# Substitutions in a minibinder against VspR

The target was the transcriptional regulator VspR from Gammaproteobacteria.

Target sequence: MRRSMKISAEMYKLLIERTLDGFSVIELRDEFIVIKDSLIDPDEAYKKVYRQILRFIKKGWLNGEGSGRQKRYFQTDTFKALHAEPKSENVDIEIVLNQDYSVLVSERNQYKGELEIVLGEIDEYQSLNIRFPELEPKLITLLDEAKERSACLLGKVNGLTNVLKVLSGQKIVHQKFKTKALLFERT

Starting binder sequence: SRAERRRVIKKQLEKLADWQEKLGMSEEDQVSILEGAAEVFEGMSTEEIAGMTADEIYVAAVRQILQ

A model of the two together, with the target as the first chain:
């Protein structure tokens, strides 16, 4: 009788290939970051590994011992038996390819950085207009171009944010009509 | 007064909304920026709000969104 165990590629690498055992959430997070080839936010990595730990506990594959920051997680005998060497014919390990969308997080962070630079340009042009009002006609094109670049970059940041929310199973709540109606009520 | 504060905020948000429309921003981005501006105004006096240019409001609102 064949049983299937669905494991993400990262958890397979950490727990089965590298035989990590008796670890804290922080220790697993740090190893997770090391095995990823892309930039990942440490807080995001923490959330990912913690959800995996909880999933493995629910399946009976990990046990937690201790409490608080001293809590450590151990592979159960059930889990060790499922992946013992040589591989049993009674166990199929199905590596679930979690589509690795960490590149989208990196791209959004890059666009955020570019946007902050352009906002700094806008600030400087506004400062110059105040300090040297005679420059305003010469600065107007630069300011308009910077504003257009900022709008484009904000669109990219928001678009990637929406995509990442959809991929994480979050609902995108649109309260835009209520806010706009409130802003323009009673003219 | 409260009524004056609300009137000033409405005027300044209308200024920002007109600027956004001329720039051709998506409706989603326009609302996002207006929400950010409203959050920025919560921490300001009425006089400070009245003195802001549309460009200043825009930059502050975008920075608020990016936090």
């Amino acid at each position: 009788m064949r049983r299937s165990m669905k494991i993400s590629a990262e958890m397979y690498k950490l727990l089965i290939e590298r035989t990590l055992d008796g670890f804290s959430v922080i220790e697993l997070r740090d190893e997770f970051i090391v095995i990823k080839d892309s930039l990942i936010d440490p807080d995001e990595a923490y959330k990912k590994v913690y959800r995996q730990i909880l999933r493995f506990i629910k399946k009976g594959w990990l046990n937690g011992e201790g409490s608080g920051r001293q809590k450590r997680y151990f592979q159960t005998d059930t889990f060790k038996a499922l992946h013992a060497e040589p591989k049993s014919e009674n166990v199929d390990i199905e590596i679930v390819l979690n589509q690795d969308y960490s590149v989208l997080v990196s791209e959004r962070n890059q666009y955020k950085g570019e946007l902050e630079i352009v906002l700094g340009e806008i600030d400087e042009y506004q400062s110059l207009n105040i300090r040297f009002p005679e420059l305003e006609p010469k600065l107007i094109t630069l300011l308009d171009e910077a504003k257009e670049r900022s709008a484009c970059l904000l669109g990219k940041v928001n678009g990637l944010t929406n995509v990442l929310k959809v991929l994480s199973g979050q609902k995108i709540v649109h309260q835009k009509f209520k806010t706009k109606a409130l802003l323009f009520e009673r003219t | 007064s409260r009524a004056e504060r609300r009137r000033v905020i409405k005027k300044q948000l209308e200024k920002l909304a007109d600027w956004q429309e001329k720039l051709g921003m998506s409706e989603e981005d326009q609302v996002s920026i207006l929400e950010g501006a409203a959050e920025v105004f919560e921490g300001m006096s009425t006089e400070e709000i009245a003195g802001m240019t549309a460009d200043e409001i825009y930059v502050a609102a975008v920075r608020q969104i990016l936090q």

Every structure and binding effect described here was predicted by computation rather than measured.

## Binder helix 4, helix 1 and the adjoining loop

The first variant combined Lys10→Met and Arg63→Lys. In its parent, the starting binder, Lys10 grazed target Leu183 and Phe184, while Arg63 lay against target Leu119 and formed salt bridges with Glu116 and Asp123. With both substitutions in place, the target was predicted to be engaged about as well as by the parent, which was retained. Met10 made no lasting contact, and Lys63 kept Leu119 and Asp123, suggesting that the bridge to Glu116 was dispensable.

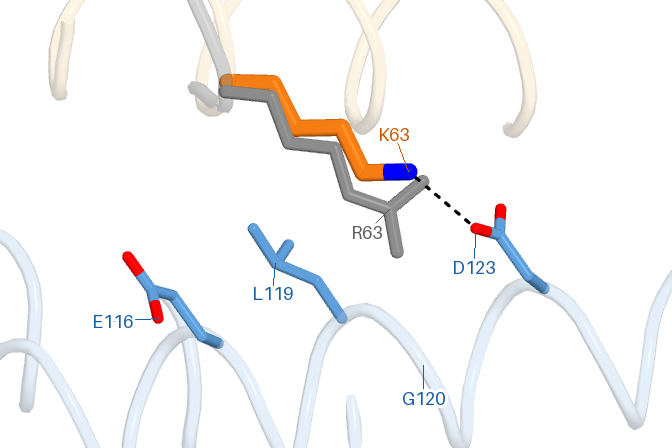
Arg63→Lys is shown with the old side chain in gray, the new one in orange, and target Glu116, Leu119, Gly120 and Asp123 in blue. Throughout, dashed lines are the polar contacts of just the one model drawn; the text follows the consensus of the predictions, so the two can differ.

Val59→Ile enlarged a helix 4 residue that rested on target Leu119 and Ile122. Once it was introduced, modelled binding became neither tighter nor weaker, and it was not kept. Ile59 met target Ile122 and Asp123, and binder Ile65 reached target Leu154, but binder Asp55 lost its backbone hydrogen bond to target Gln126. These changes may have cancelled out.

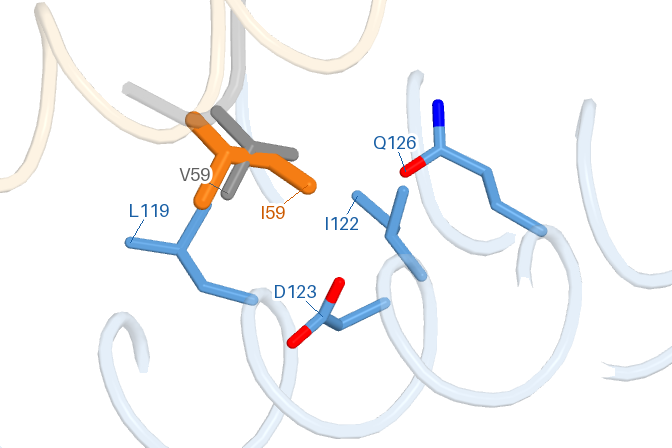
Val59→Ile is shown with target Leu119, Ile122, Asp123 and Gln126.

Met25→Val shortened a loop residue that sat against target Ala151. Versus the parent, the variant was predicted to bind about equally well, so Met25 stayed. Val25 only brushed Ala151, implying that close packing there contributed little.

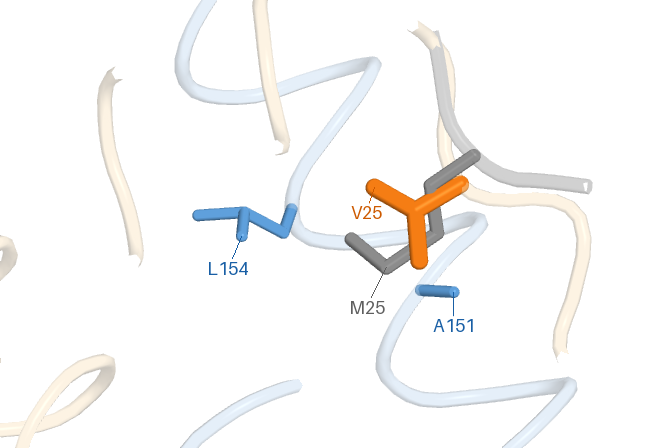
Met25→Val is shown beside target Ala151 and Leu154.

Glu14→Phe replaced a helix 1 residue in contact with target Phe184. The prediction was that this was likely a wash, and it was not adopted. Phe14 touched target Leu183 as well as Phe184, but the added hydrophobic contact apparently offered no net benefit.

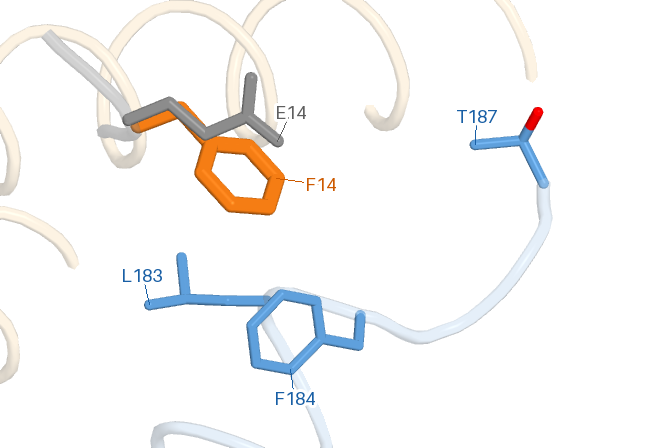
Glu14→Phe is shown with target Leu183, Phe184 and Thr187.

Ile65→Leu altered a helix 4 residue that had no persistent contact with the target. With leucine in place, the target was predicted to be engaged better, and this variant became the parent. Leu65 had no persistent contact either. Elsewhere, binder Glu27 gained contact with target Thr179 and a hydrogen bond to the Lys180 backbone, and the backbone of binder Glu28 bonded to target Gln175. Any benefit was presumably indirect, since the contacts at position 65 did not explain it.

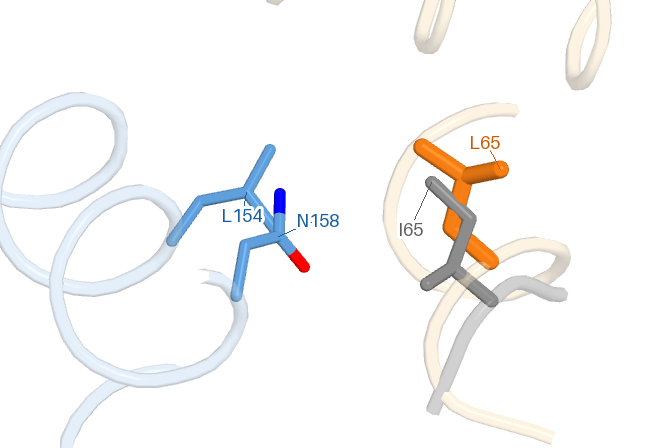
Ile65→Leu is shown with target Leu154 and Asn158.

Glu56→Tyr changed a helix 4 residue that only skimmed target Gln126. Once it was introduced, computed binding was essentially unchanged, and the parent stood. Tyr56 lay against target Gln126 and Ile130, a patch that seemed to offer little reward for extra coverage.

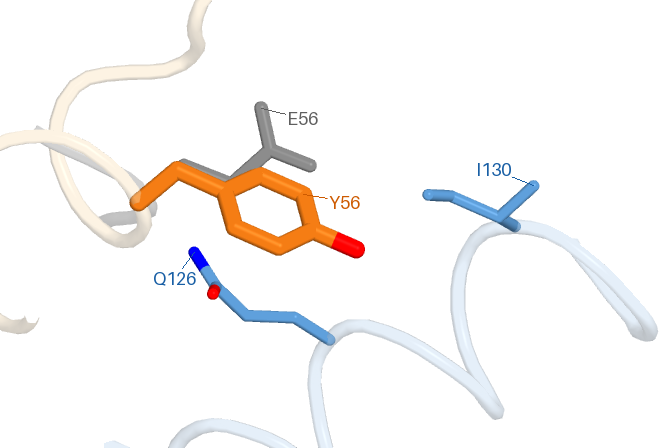
Glu56→Tyr is shown beside target Gln126 and Ile130.

## Binder helix 2 and the contacts flanking it

Glu28→Leu replaced a helix 2 residue that touched target Gln175 and hydrogen-bonded to it through the backbone. Versus the parent, the variant was predicted to bind worse and was dropped. Leu28 made no stable contact, binder Val31 left target Gln175, and binder Glu35 lost its hydrogen bonds to the backbone of target Lys176 and Phe177. Leucine may have suited this partly polar stretch less well than glutamate.

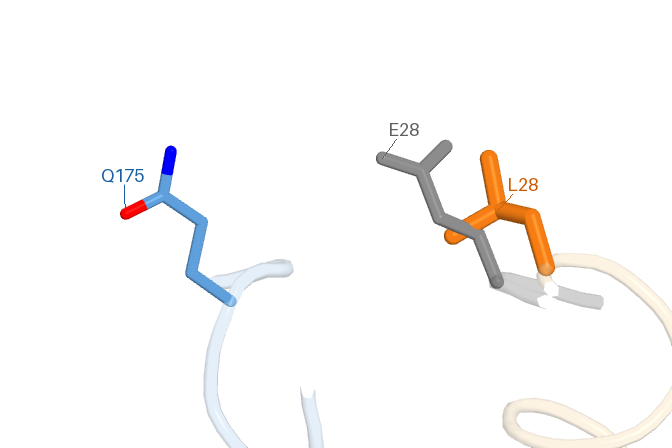
Glu28→Leu is shown beside target Gln175.

Trp19→Tyr was paired with Asp29→Glu. In helix 1, Trp19 had leaned on target Lys147, while Asp29 in helix 2 lightly touched target Asn158 and Gln175. The pair was likely a setback for predicted binding and was discarded. Tyr19 still met Lys147, and Glu29 grazed target Gly155. Binder Glu35 gained target Lys178 and Leu183, but binder Glu27 and Glu28 lost their hydrogen bonds to the target. The decline could not be assigned to either substitution alone.

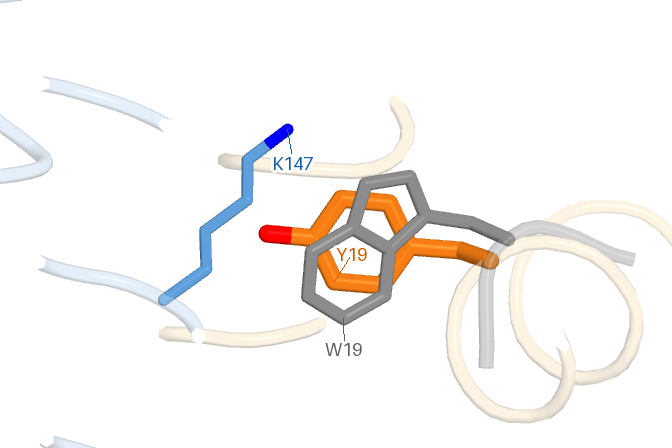
Trp19→Tyr is shown beside target Lys147.

Glu27→Met was combined with Arg63→Lys. Binder Glu27 had contacted target Thr179 and hydrogen-bonded to the Lys180 backbone, while Arg63 met target Leu119 and Asp123. With both in place, modelled engagement was worse than for the parent, and neither was kept. Lys63 preserved the arginine's contacts, whereas Met27 disengaged and binder Leu13, Glu14 and Ala17 came away from target Phe184. This pointed to position 27, although the pair could not establish it.

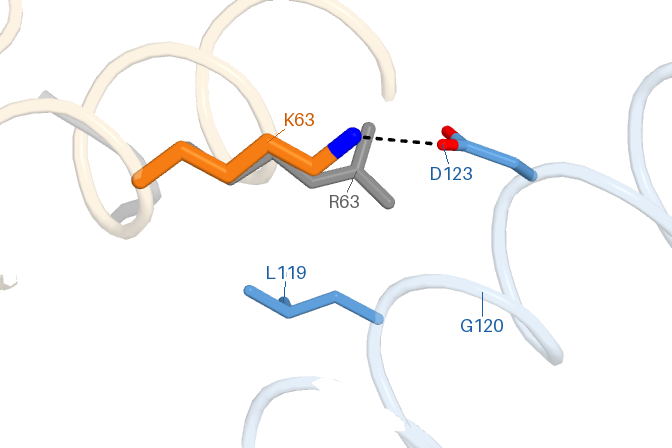
Arg63→Lys is shown with target Leu119, Gly120 and Asp123.

Val31→Thr put a hydroxyl on a helix 2 residue nestled among target Gln175, Phe177, Thr179 and Lys180. Once it was introduced, the binder was expected to be neither tighter nor weaker, so Val31 remained. Thr31 kept only Gln175, binder Glu27 lost target Thr179 and Lys180, and binder Ala17 left target Phe184. That tolerance suggested that this part of the target could settle in more than one arrangement.

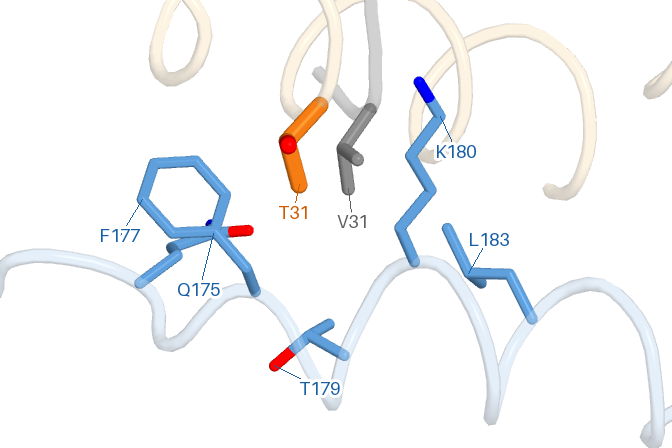
Val31→Thr is shown with target Gln175, Phe177, Thr179, Lys180 and Leu183.

## The binding faces of helices 2 and 4

Glu35→Arg and Val62→Phe were made together. Binder Glu35 had lain against target Lys176 and Phe177 and hydrogen-bonded to their backbone, and Val62 had contacted target Leu115 and Leu119. Versus the parent, the variant was computed to bind worse and was set aside. Arg35 bonded to target Gln175 instead, while Phe62 kept both leucines and added target Ser150 and Leu154. Binder Ala17, Glu28 and Val31 also lost contacts. The charge reversal, the bulky ring or both could have been responsible.

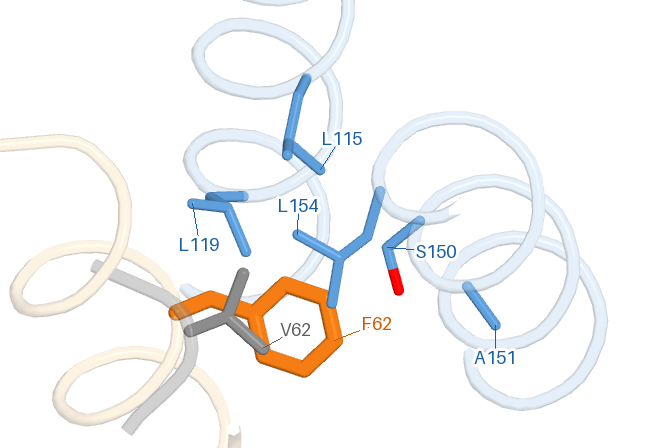
Val62→Phe is shown with target Leu115, Leu119, Ser150, Ala151 and Leu154.

Val59→Met lengthened a residue that, in this parent, touched target Leu119, Ile122 and Asp123. The prediction marked it as a likely setback, and valine was retained. Met59 kept Leu119 and Ile122 but not Asp123, and binder Glu27 and Glu28 lost their hydrogen bonds to the target. Because isoleucine had been tolerated, the site may prefer a β-branched side chain to a long, flexible one.

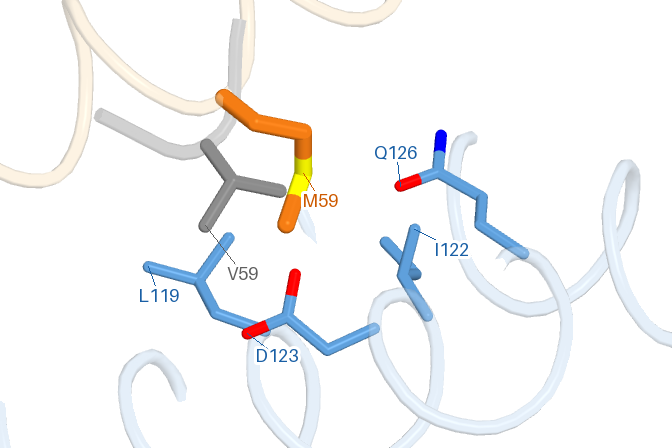
Val59→Met is shown with target Leu119, Ile122, Asp123 and Gln126.

Glu27→Met was then made alone, replacing the glutamate that met target Thr179 and the Lys180 backbone. With it in place, the target was predicted to be engaged worse, and the parent was kept. Met27 again found no steady partner, binder Glu14 and Ala17 left target Phe184, and binder Glu21 lost its salt bridge to Lys180. This substitution was therefore unfavorable even without Arg63→Lys. Since the Glu27 contacts had vanished without penalty under Val31→Thr, the wider loosening of helix 1 may have mattered more.

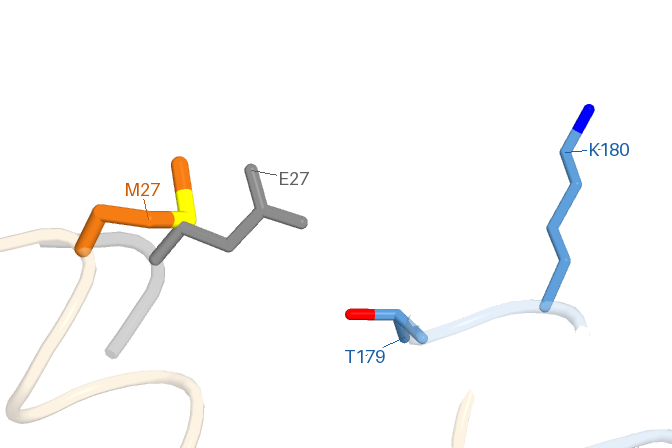
Glu27→Met is shown beside target Thr179 and Lys180.

Ser32→Gln and Ile33→Val changed neighbors in helix 2, where Ser32 had grazed target Gln175 and Ile33 had rested on target Leu154. Once they were introduced, predicted binding became tighter, and the variant became the parent. Gln32 hydrogen-bonded to target Asn158, Val33 only skimmed Leu154, and binder Glu27 and Glu28 gave up their hydrogen bonds to the target. The longer reach of the glutamine amide was a plausible reason for the gain, but neither substitution was tested alone.

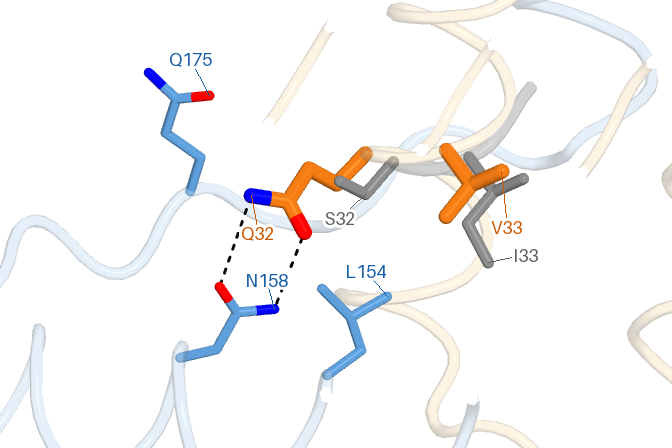
Ser32→Gln and Ile33→Val are shown with target Leu154, Asn158 and Gln175.

## Around the target's Lys147 helix and Lys178 loop

Trp19→Met removed the binder ring that lay against target Lys147. Versus the parent, the variant was predicted to bind better, and it was carried forward. Met19 kept the contact, binder Asp55 now also pressed against Lys147, and binder Glu35 gained a salt bridge to target Lys178. A slimmer, flexible side chain may have let the binder close around Lys147 more easily than an aromatic ring did.

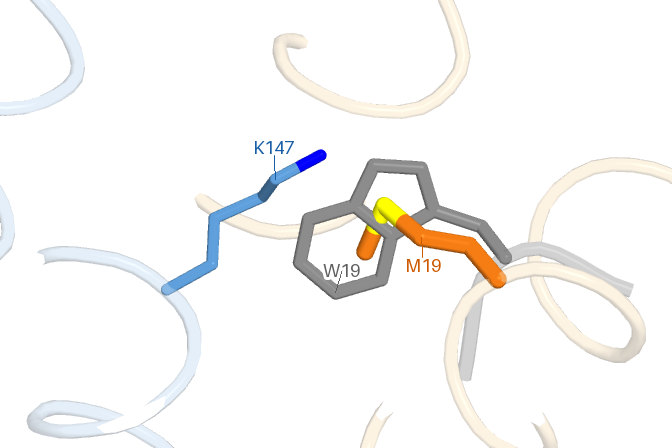
Trp19→Met is shown beside target Lys147.

Leu65→Ile restored the starting residue at a binder position that still lacked steady target contact. By prediction this was likely a wash, so Leu65 stayed. Ile65 likewise remained unengaged. Binder Val31 and Glu35 gained target Phe177 and binder Leu66 gained target Glu116, while the bridge from Glu35 to target Lys178 was lost. The earlier advantage of leucine apparently depended on the surrounding sequence.

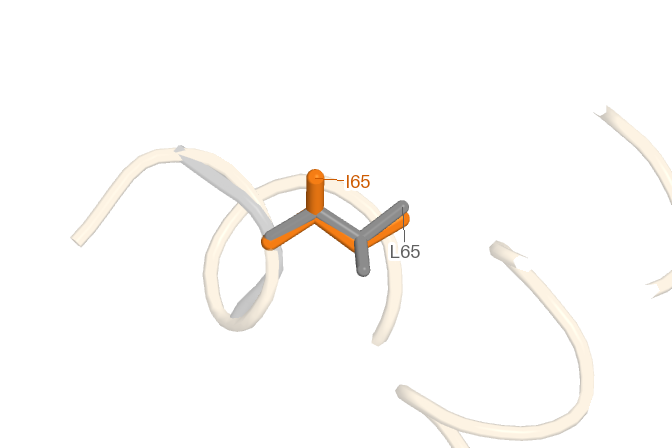
Leu65→Ile is shown with no target residue near enough to be drawn.

Met25→Arg was combined with Glu35→Asp. Binder Met25 had contacted target Ala151, while Glu35 bridged to target Lys178 and Arg186 and lay against Leu183. With both in place, the target was predicted to be engaged far worse than by the parent, and the variant was rejected. Arg25 still met Ala151, but Asp35 only brushed target Gln175, Phe177 and Lys178. The binder shifted on the target, pulling its Ile9 and Leu13 away from target Thr187. Aspartate may have been too short to hold the salt bridges, although the new charge at position 25 could also have contributed.

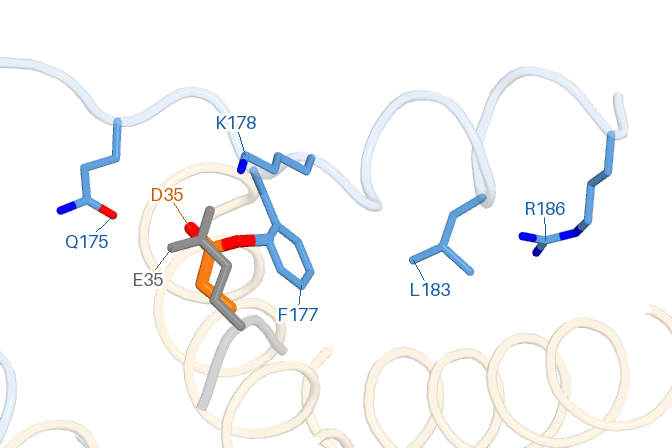
Glu35→Asp is shown with target Gln175, Phe177, Lys178, Leu183 and Arg186.

## The interface as a whole

The best design carried Trp19→Met, Ser32→Gln, Ile33→Val and Ile65→Leu. It was predicted to bind far better than the starting binder, and its interface was modelled with confidence.

Final binder sequence: SRAERRRVIKKQLEKLADMQEKLGMSEEDQVQVLEGAAEVFEGMSTEEIAGMTADEIYVAAVRQLLQ

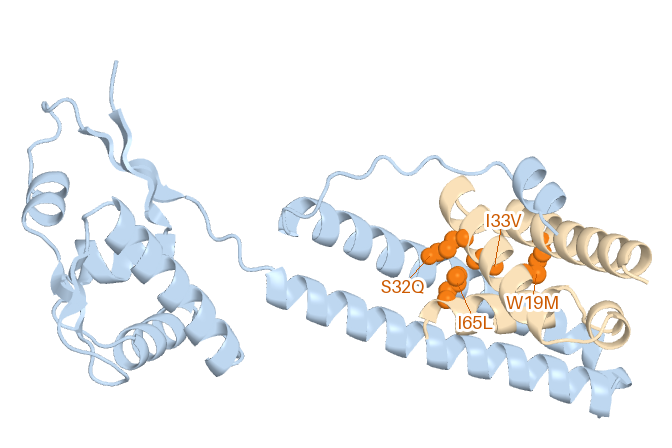
The final complex is shown with the target in pale blue, the binder in pale orange and the side chains that differ from the start as orange spheres.

On binder helix 4, the predictions favored aliphatic residues at positions 59, 62 and 66 against the patch formed by target Leu115, Leu119 and Ile122. Polar contacts flanked them: binder Asp55 paired with target Lys147, binder Tyr58 bonded to target Ser150, and either arginine or lysine at 63 bridged to target Asp123. On helix 1, methionine was preferred to tryptophan at 19, while binder Ile9 and Leu13 covered the surface at target Phe184 and Thr187.

On helix 2, the favored design offered hydrogen-bonding side chains at 29 and 32 to target Asn158, placed glutamate at 35 between target Lys178 and Arg186, and kept glutamates at 27 and 28. The predictions argued against methionine at binder positions 27 and 59 and leucine at 28. They also disfavored Tyr19 with Glu29, Arg35 with Phe62 and, most strongly, Arg25 with Asp35, although these binder residues were assessed only in pairs.